Scientist: The target is a Rieske (2Fe-2S) domain-containing protein from Nitrososphaerota.

Target sequence: MRVRVCGAGDVPPGTMAGFRAGGRDLLVLNEGGRYHVVDDTCTHSGASLAAGALDGCTVRCGWHGAEFDCTTGRLSRFPARIPDLGSYPASEDAGGVFADLPDL

Starting antibody Fv, numbered sequentially along each chain: VH: EVQLVESGGGLVQPGGSLRLSCAASGYTFGKDSMNWVRQAPGKGLEWVGMIFLFRETIRYNQKFKDRFTISVDKSKNTLYLQMNSLRAEDTAVYYCARTEYVDGSSSLFYWGQGTLVTVSS VL: DIQMTQSPSSLSASVGDRVTITCRASKTVYNFLAWYQQKPGKAPKLLIYSADNLESGVPSRFSGSGSGTDFTLTISSLQPEDFATYYCQQNFEPPLTFGQGTKVEIK

Backbone model:
Amino acid sequence: MRVRVCGAGDVPPGTMAGFRAGGRDLLVLNEGGRYHVVDDTCTHSGASLAAGALDGCTVRCGWHGAEFDCTTGRLSRFPARIPDLGSYPASEDAGGVFADLPDL
Amino acid sequence: EVQLVESGGGLVQPGGSLRLSCAASGYTFGKDSMNWVRQAPGKGLEWVGMIFLFRETIRYNQKFKDRFTISVDKSKNTLYLQMNSLRAEDTAVYYCARTEYVDGSSSLFYWGQGTLVTVSS
Amino acid sequence: DIQMTQSPSSLSASVGDRVTITCRASKTVYNFLAWYQQKPGKAPKLLIYSADNLESGVPSRFSGSGSGTDFTLTISSLQPEDFATYYCQQNFEPPLTFGQGTKVEIK
Repeated sequence: MRVRVCGAGDVPPGTMAGFRAGGRDLLVLNEGGRYHVVDDTCTHSGASLAAGALDGCTVRCGWHGAEFDCTTGRLSRFPARIPDLGSYPASEDAGGVFADLPDL
Repeated sequence: EVQLVESGGGLVQPGGSLRLSCAASGYTFGKDSMNWVRQAPGKGLEWVGMIFLFRETIRYNQKFKDRFTISVDKSKNTLYLQMNSLRAEDTAVYYCARTEYVDGSSSLFYWGQGTLVTVSS
Repeated sequence: DIQMTQSPSSLSASVGDRVTITCRASKTVYNFLAWYQQKPGKAPKLLIYSADNLESGVPSRFSGSGSGTDFTLTISSLQPEDFATYYCQQNFEPPLTFGQGTKVEIK
């Protein structure tokens, strides 16, 4: 299902922010005008990735530094093997930023 | 110039309650985490629990979760530990400590001076 | 819970001695291990984070090594101000457990 996650100006280029939409805690990233939507919850610690850091398309958890790719949600750097983030197709229109979330 | 100052310790009878405070200065609570650590007289360090300040997510040492509650008042830049149903073995110096993320690690970079809790009949 | 076991529990040493303290985790903590120094009546002070990174302002005679389950704190030449109790702590997963401590005493 397609859900509205945030307003069009809510996440400036080069930044990320956390939102609750479609019953999920989601992280919205703006990579040079392109939006990406992944899970906000670090799969190791449960910490919010919105509280971490963004470097290009690399999302880094602020607790243990697990790094995830913003486009795929894949774990890119961490000494332990932990699950990838959920990644959801994102789109933008006049009504805001949207994500295609799985149905029930 | 980060400083953490604990207060609220004192003498209490078994079964009693105390609320400890940790006032932070030299920085404002944000995306970091705060911890409570205790040390019984002549004994080692014991981690009590922590709070991730951003979403106020709390993790407890399971040993304490039924009796101790961690909370924060961000407007006062203050961390709290509510201790209920106190026992003699809870006698300890209680420290607050701030976690800082450095080089992929979150360690206790800043410590307060501690506040003594004595539980005695 | 990950248990942290330090060895020895105490030691006596002279100024100038090389001191080695070990810490063993009951399961891998990768490099998520810290070392703290505590002097009597004082709060602990961070020495080493991420197993082998020296905290700012800590003298270079302190070093950490190891990964996984076995870790070592070394003081290459013991100084009078180094007589203290030392603790390891894993911070890989809660509860963020400490070792029982190693007291370093003057001989």

Colleague: Every structure and binding outcome here comes from a model rather than a measurement.

Scientist: Is VH F54->Y + VL N31->Q predicted to strengthen or weaken binding?

Colleague: Predicted to strengthen it, so this mutant becomes the incumbent. VH F54 lies against target S48, A50 and A51, and tyrosine keeps only the alanines. VL Q31 grazes target P79, where asparagine has no stable contact. These small shifts don't explain the gain.

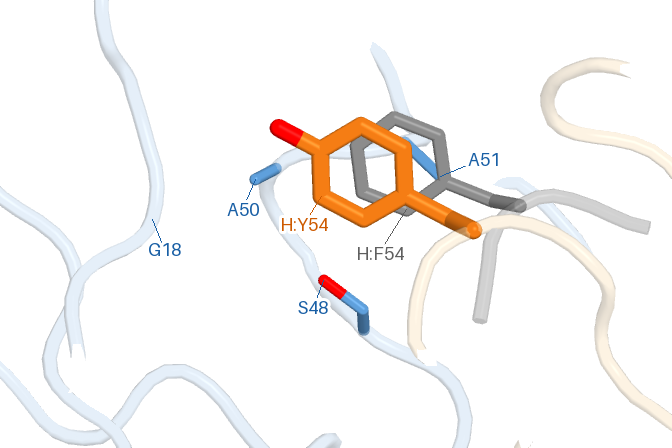
VH F54->Y near target S48, A50 and A51, with the old side chain gray, the new one orange and the target blue. The close-ups each come from a single predicted structure, whose polar contacts are dashed; the text goes by what most predictions agree on, which may be fewer bonds.

Scientist: Does VH Y54->K + VH T57->I + VL Y30->G + VL F92->H improve or worsen predicted binding?

Colleague: It worsens it greatly, with no reliable docking. VH T57 has no steady partner, but the others do: VH Y54 covers target A50 and A51, VL Y30 covers target P79 and A80, and VL F92 meets target H44 and F78. Replacing those rings together probably removes too much nonpolar surface.

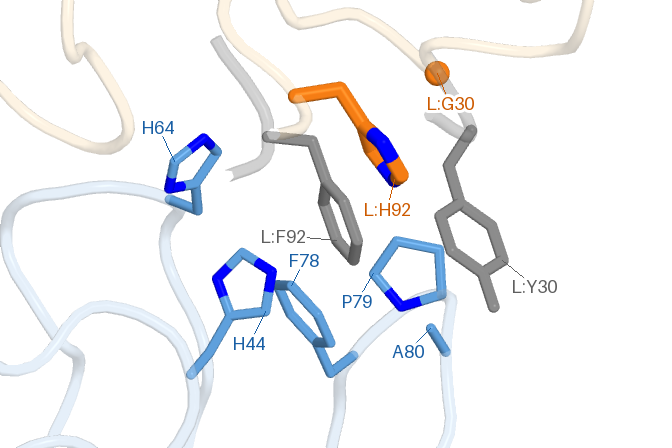
VL F92->H and VL Y30->G near target H44, F78, P79 and A80.

Scientist: Where does VH K31->D + VH F52->S + VH T99->I + VL F92->Y land relative to the incumbent?

Colleague: Below it in predicted binding. VH D31 lacks lysine's hydrogen bond to the target A50 backbone, VH S52 gives up target A47, and VH I99 loses a faint touch on target W63. VL Y92 hydrogen-bonds to target H44 and H64 but leaves F78. VH Y101 gains a bond to W63, yet packing around that tryptophan thins, which may matter more.

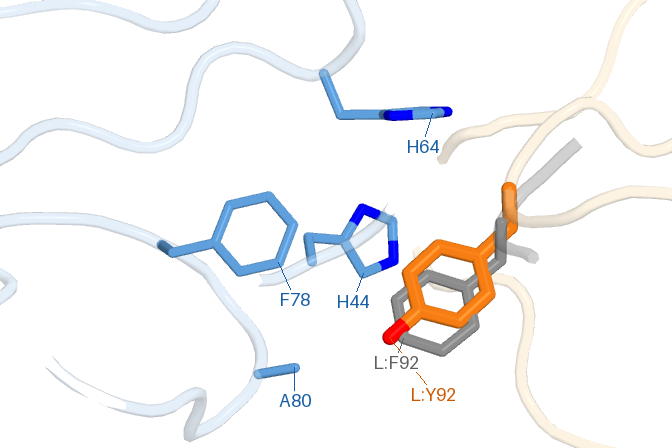
VL F92->Y near target H44, H64 and F78.

Scientist: Does VH S33->G + VH S106->N + VL F32->Y strengthen binding?

Colleague: No, predicted binding gets weaker. VL Y32 keeps the ring's contacts with target H64, F78 and P79 and adds a hydrogen bond to the H64 backbone. However, VH N106 loses serine's bond to the target W63 backbone, and VL L96 slips off W63. Serine may fit this spot better, although VH position 33, out of contact either way, could also contribute.

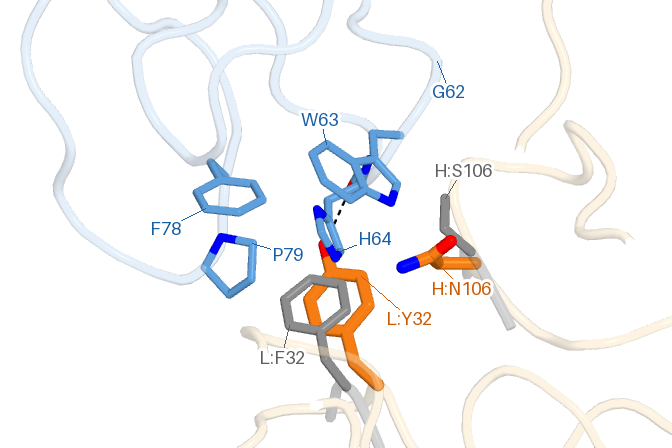
VL F32->Y and VH S106->N near target W63, H64, F78 and P79.

Scientist: Is VH M50->R + VH Y101->W + VL F32->A expected to strengthen or weaken binding?

Colleague: To weaken it sharply, leaving no credible pose. In the incumbent, VH M50 and VH Y101 flank target W63, while VL F32 rests on target H64, F78 and P79. Charge and bulk beside the tryptophan, or the gap left by alanine, could each be responsible.

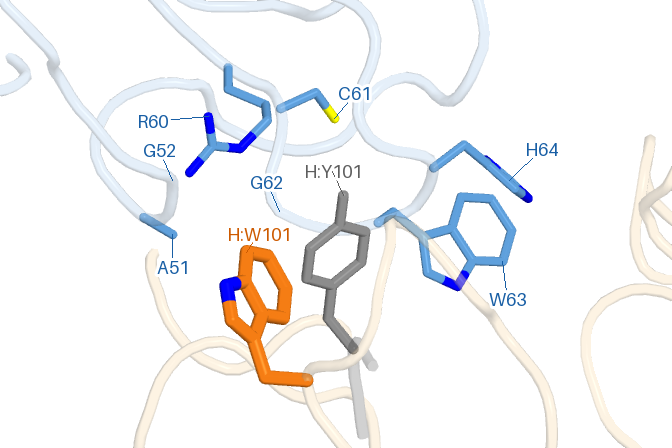
VH Y101->W, overlaid on the earlier design's pose, near target G62, W63 and H64.

Scientist: Can you tell me whether VL Y30->M + VL Q31->R improves or worsens binding?

Colleague: It worsens it severely in the prediction, and the docking becomes uncertain. VL Q31 only brushes target P79, whereas VL Y30 packs against P79 and A80. Aromatic rings sit well on proline, so I suspect the lost tyrosine, though arginine may hurt too.

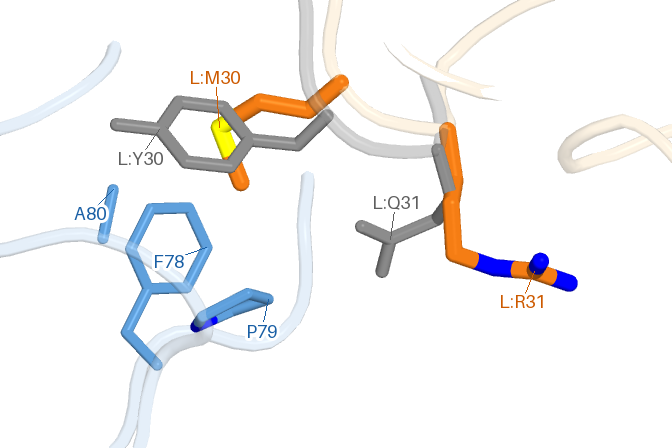
VL Y30->M and VL Q31->R near target F78, P79 and A80.

Scientist: How does VH R55->A + VH S105->Y compare with the incumbent?

Colleague: Its predicted binding is weaker. VH R55, in CDR-H2, forms salt bridges with target D25 and D40, and alanine reaches neither. VH Y105 and VH G104 gain backbone hydrogen bonds to target W63 and G62 respectively, while VH S106 loses its bond to the W63 backbone. The gains apparently cannot offset the losses, particularly the charge pairing.

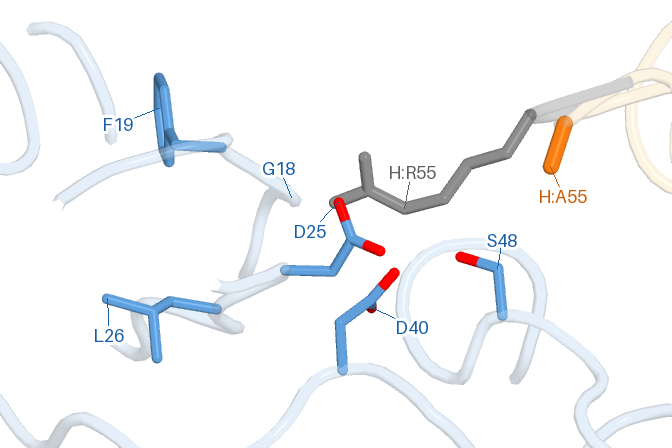
VH R55->A near target D25, D40 and S48.

Scientist: Does VH S33->I + VH Y54->I + VL F32->M + VL F92->V strengthen binding?

Colleague: No, modelled binding gets much weaker. VH I33 reaches target W63, and VH I54 retains target A50 and A51. But VL M32 trades target P79 for H44, and VL V92 loses target F78 and the backbone bond to H44. VH K31's bond to target A50 also goes. Hydrophobicity alone seems a poor substitute for flat rings.

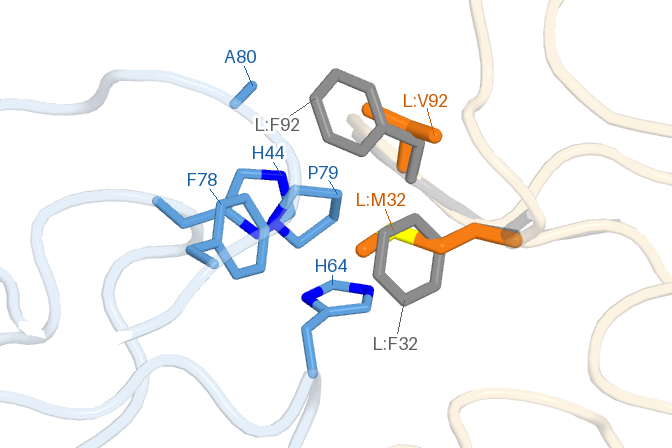
VL F32->M and VL F92->V near target H44, H64, F78 and P79.

Scientist: Is VH R55->Q + VL Y30->Q + VL L96->D predicted to help or hurt?

Colleague: To hurt badly, with no trustworthy pose. The mutations remove the charge facing target D25 and D40, take the ring off target P79, and put a carboxylate where leucine meets target W63. Any of these could be costly.

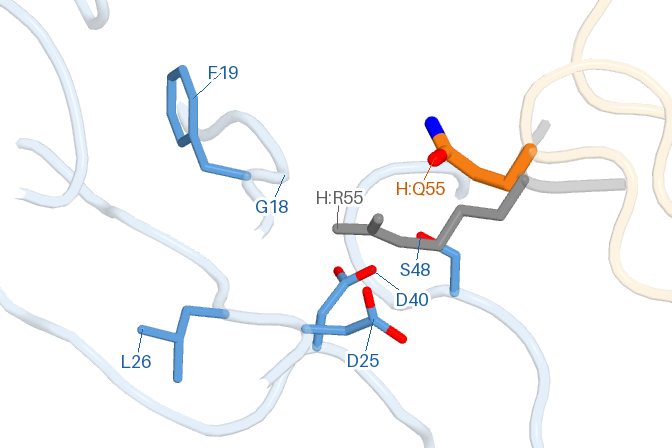
VH R55->Q, overlaid on the earlier design's pose, near target D25 and D40.

Scientist: Does VH L53->T + VH I58->T + VH T99->E + VH L108->M improve or worsen binding?

Colleague: It improves predicted binding, and this mutant is the new incumbent. VH T99, in CDR-H3, scarcely reaches target W63, whereas the longer glutamate packs against it and hydrogen-bonds to it, plausibly through the indole NH. That is the likeliest explanation, but the other mutations, none in steady contact, could help indirectly.

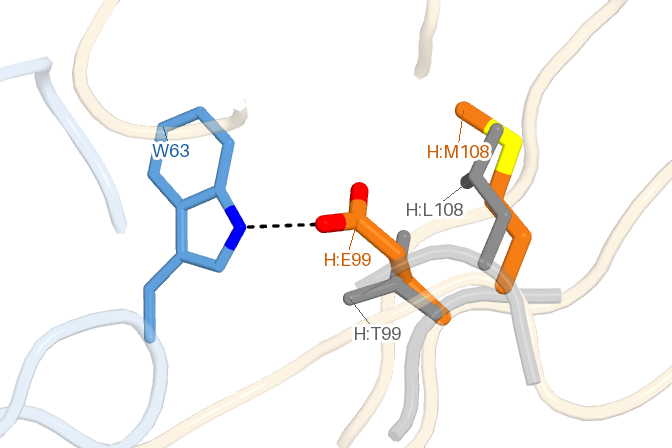
VH T99->E and VH L108->M near target W63.

Scientist: Where does VL F32->L + VL F92->L land against that incumbent?

Colleague: Far below it in the model. VL F32 packs on target H64 and F78, but leucine only skims H64. VL L92 keeps the backbone bond to target H44, yet loses the one to H64 and the packing on H44 and F78. This aromatic patch appears to need a ring at one or both positions.

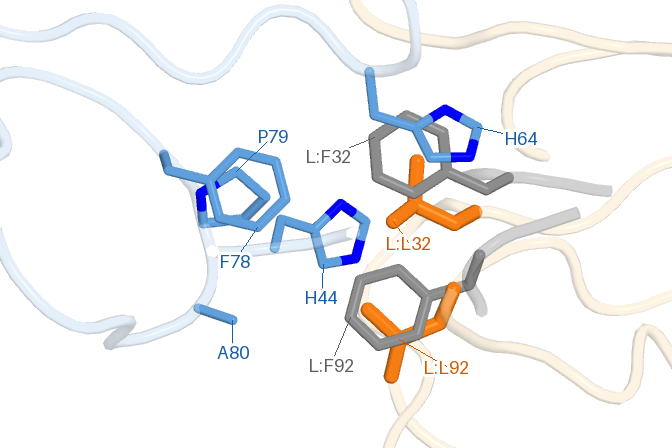
VL F92->L and VL F32->L near target H44, H64 and F78.

Scientist: Does VL Y30->Q + VL L96->M strengthen binding?

Colleague: No, predicted binding falls steeply and no convincing pose emerges. Methionine is a mild substitute for the leucine against target W63, so suspicion again falls on losing the tyrosine over target P79 and A80, although neither mutation is tested alone.

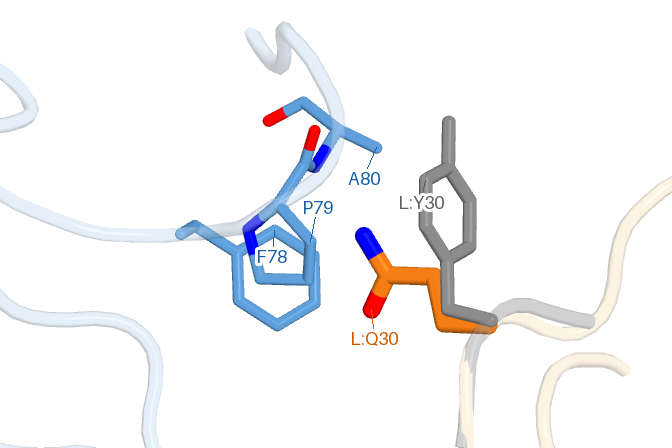
VL Y30->Q, overlaid on the earlier design's pose, near target P79 and A80.

Scientist: Is VH Y54->F + VH S105->R + VL N91->E + VL L96->F predicted to strengthen or weaken binding?

Colleague: To weaken it greatly. In this incumbent, VH Y54 hydrogen-bonds to the target G18 backbone and covers target S48, A50 and A51, while phenylalanine keeps only S48. The other mutated positions retain their contacts, though VL P94 leaves target W63 and VL F92 loses its bond to target H64. The hydroxyl may help seat the ring, but its share is unclear.

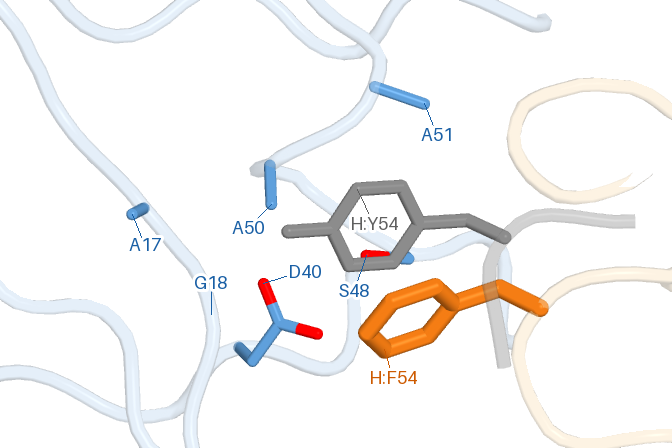
VH Y54->F near target G18, S48, A50 and A51.

Scientist: Can you tell me whether VH R55->I + VH R59->D improves or worsens binding?

Colleague: The model has it much worse. VH I55 keeps target S48 but loses the salt bridges to target D25 and D40 and hydrogen bonds to the target F19 and L26 backbone. VH D59 loses arginine's bond to the target S45 backbone. Positive hydrogen-bond donors seem to suit this acidic, carbonyl-lined surface.

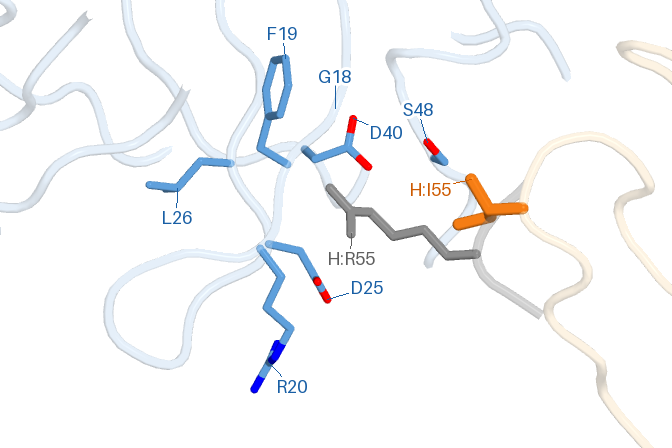
VH R55->I near target F19, D25, L26, D40 and S48.

Scientist: Where does VH S33->A + VH F109->Q + VL N53->S land relative to the incumbent?

Colleague: Above it in predicted binding, so it takes over. None of the new residues steadily touches the target, and VH S33 only grazes target W63 beforehand. Elsewhere, VH R55 gains a hydrogen bond to target T41, VH K31 bonds to the target A51 backbone, and VH Y101 reaches A51, while some other contacts fade. The benefit may be indirect, perhaps through loop positioning.

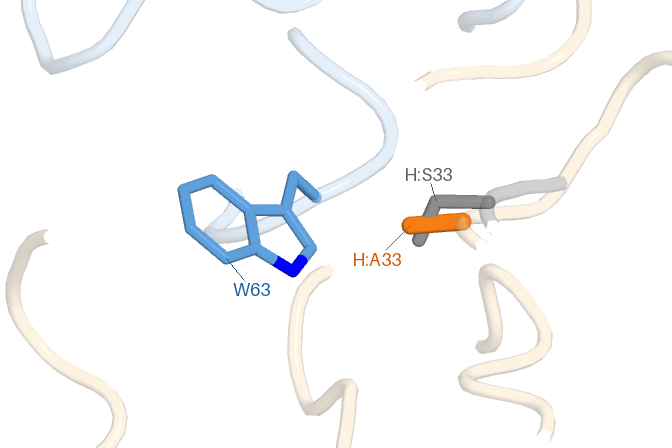
VH S33->A near target W63.

Scientist: Does VH Y54->W + VH R55->V + VH S106->L + VL N91->Q strengthen binding?

Colleague: No, it is predicted to be far weaker, without a dependable pose. Valine cannot pair with target D25 and D40, and leucine lacks the hydroxyl VH S106 offers target W63. Larger side chains might also disturb VH Y54's seat on target A50 and A51 and VL N91's backbone bond to target H64.

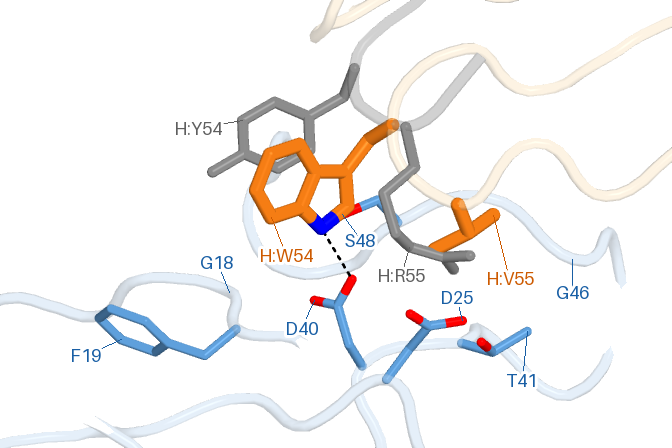
VH Y54->W and VH R55->V near target D25, D40, T41 and S48.

Scientist: Is VH T53->L + VH Y54->L + VH E99->T + VH S106->M expected to strengthen or weaken binding?

Colleague: To weaken it a great deal. VH T99 and VH M106 still touch target W63, but the hydrogen bonds that glutamate and serine make there vanish, and VH M50 drifts away. VH L54 loses target S48, and VH position 53 stays out of contact. This suggests W63 needs polar partners as well as packing.

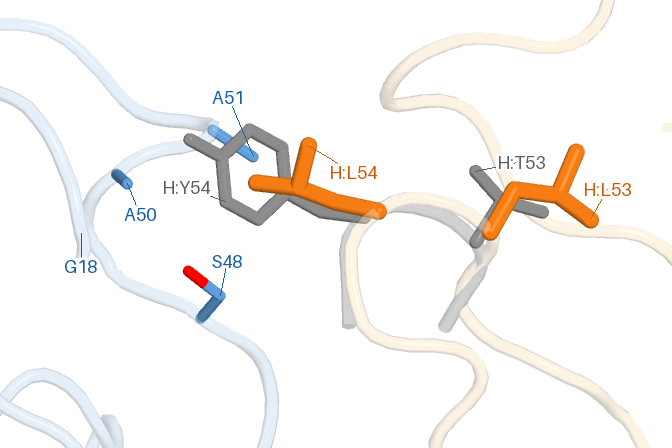
VH Y54->L and VH T53->L near target S48, A50 and A51.

Scientist: Does VH T57->Q + VH Y101->S + VL Y30->P + VL F92->L improve or worsen binding?

Colleague: It greatly worsens predicted binding. VH Q57 turns a faint touch on target G46 into a hydrogen bond to its backbone. But VH S101 loses target A51 and barely reaches G62 and W63, VL P30 keeps target P79 without A80, and VL L92 loses its packing on target H44, F78 and A80. The lost rings probably outweigh the new bond.

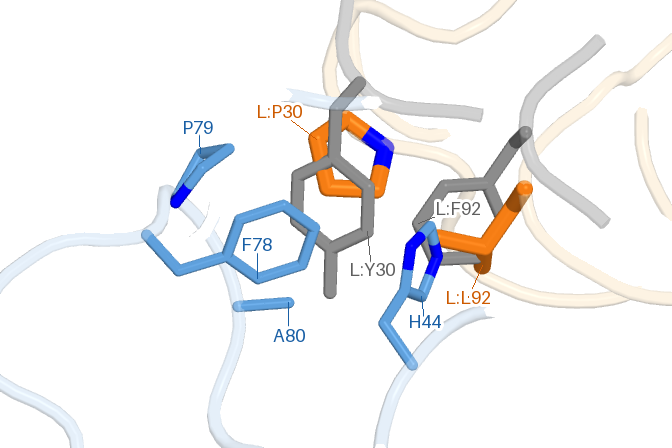
VL F92->L and VL Y30->P near target H44, F78, P79 and A80.

Scientist: Which design comes out best overall?

Colleague: The one carrying VH S33->A + VH L53->T + VH F54->Y + VH I58->T + VH T99->E + VH L108->M + VH F109->Q + VL N31->Q + VL N53->S. It has a confidently modelled interface and far better predicted binding than the start.

Final sequence: VH: EVQLVESGGGLVQPGGSLRLSCAASGYTFGKDAMNWVRQAPGKGLEWVGMIFTYRETTRYNQKFKDRFTISVDKSKNTLYLQMNSLRAEDTAVYYCAREEYVDGSSSMQYWGQGTLVTVSS VL: DIQMTQSPSSLSASVGDRVTITCRASKTVYQFLAWYQQKPGKAPKLLIYSADSLESGVPSRFSGSGSGTDFTLTISSLQPEDFATYYCQQNFEPPLTFGQGTKVEIK

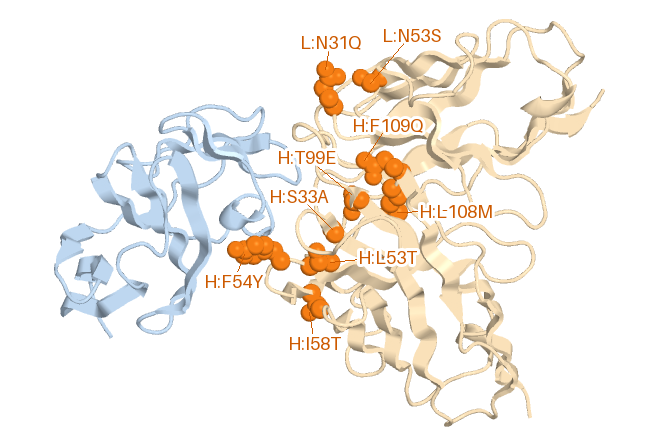
The final complex, with the target pale blue, the binder pale orange and side chains that differ from the start as orange spheres.

Scientist: What does this target want from a binder?

Colleague: The predictions favor enclosing target W63, in its loop, with nonpolar packing from VH M50, F52 and Y101 and VL P94 and L96, plus hydrogen bonds from VH E99 and the small VH S106. They favor aromatic rings at VL Y30, F32 and F92 across target H44, H64, F78, P79 and A80, with the VL N91 backbone bonding to H64. VH Y54 suits the helical target A50 and A51. Positive side chains complete the interface: VH R55 against target D25 and D40, and VH K31 and R59 against backbone near target A51 and S45.

Since the mutations come in groups, individual preferences remain inferences. Still, the predictions argue against replacing those rings with small or aliphatic residues, removing the charge at VH R55, or giving up established packing for an extra hydrogen bond.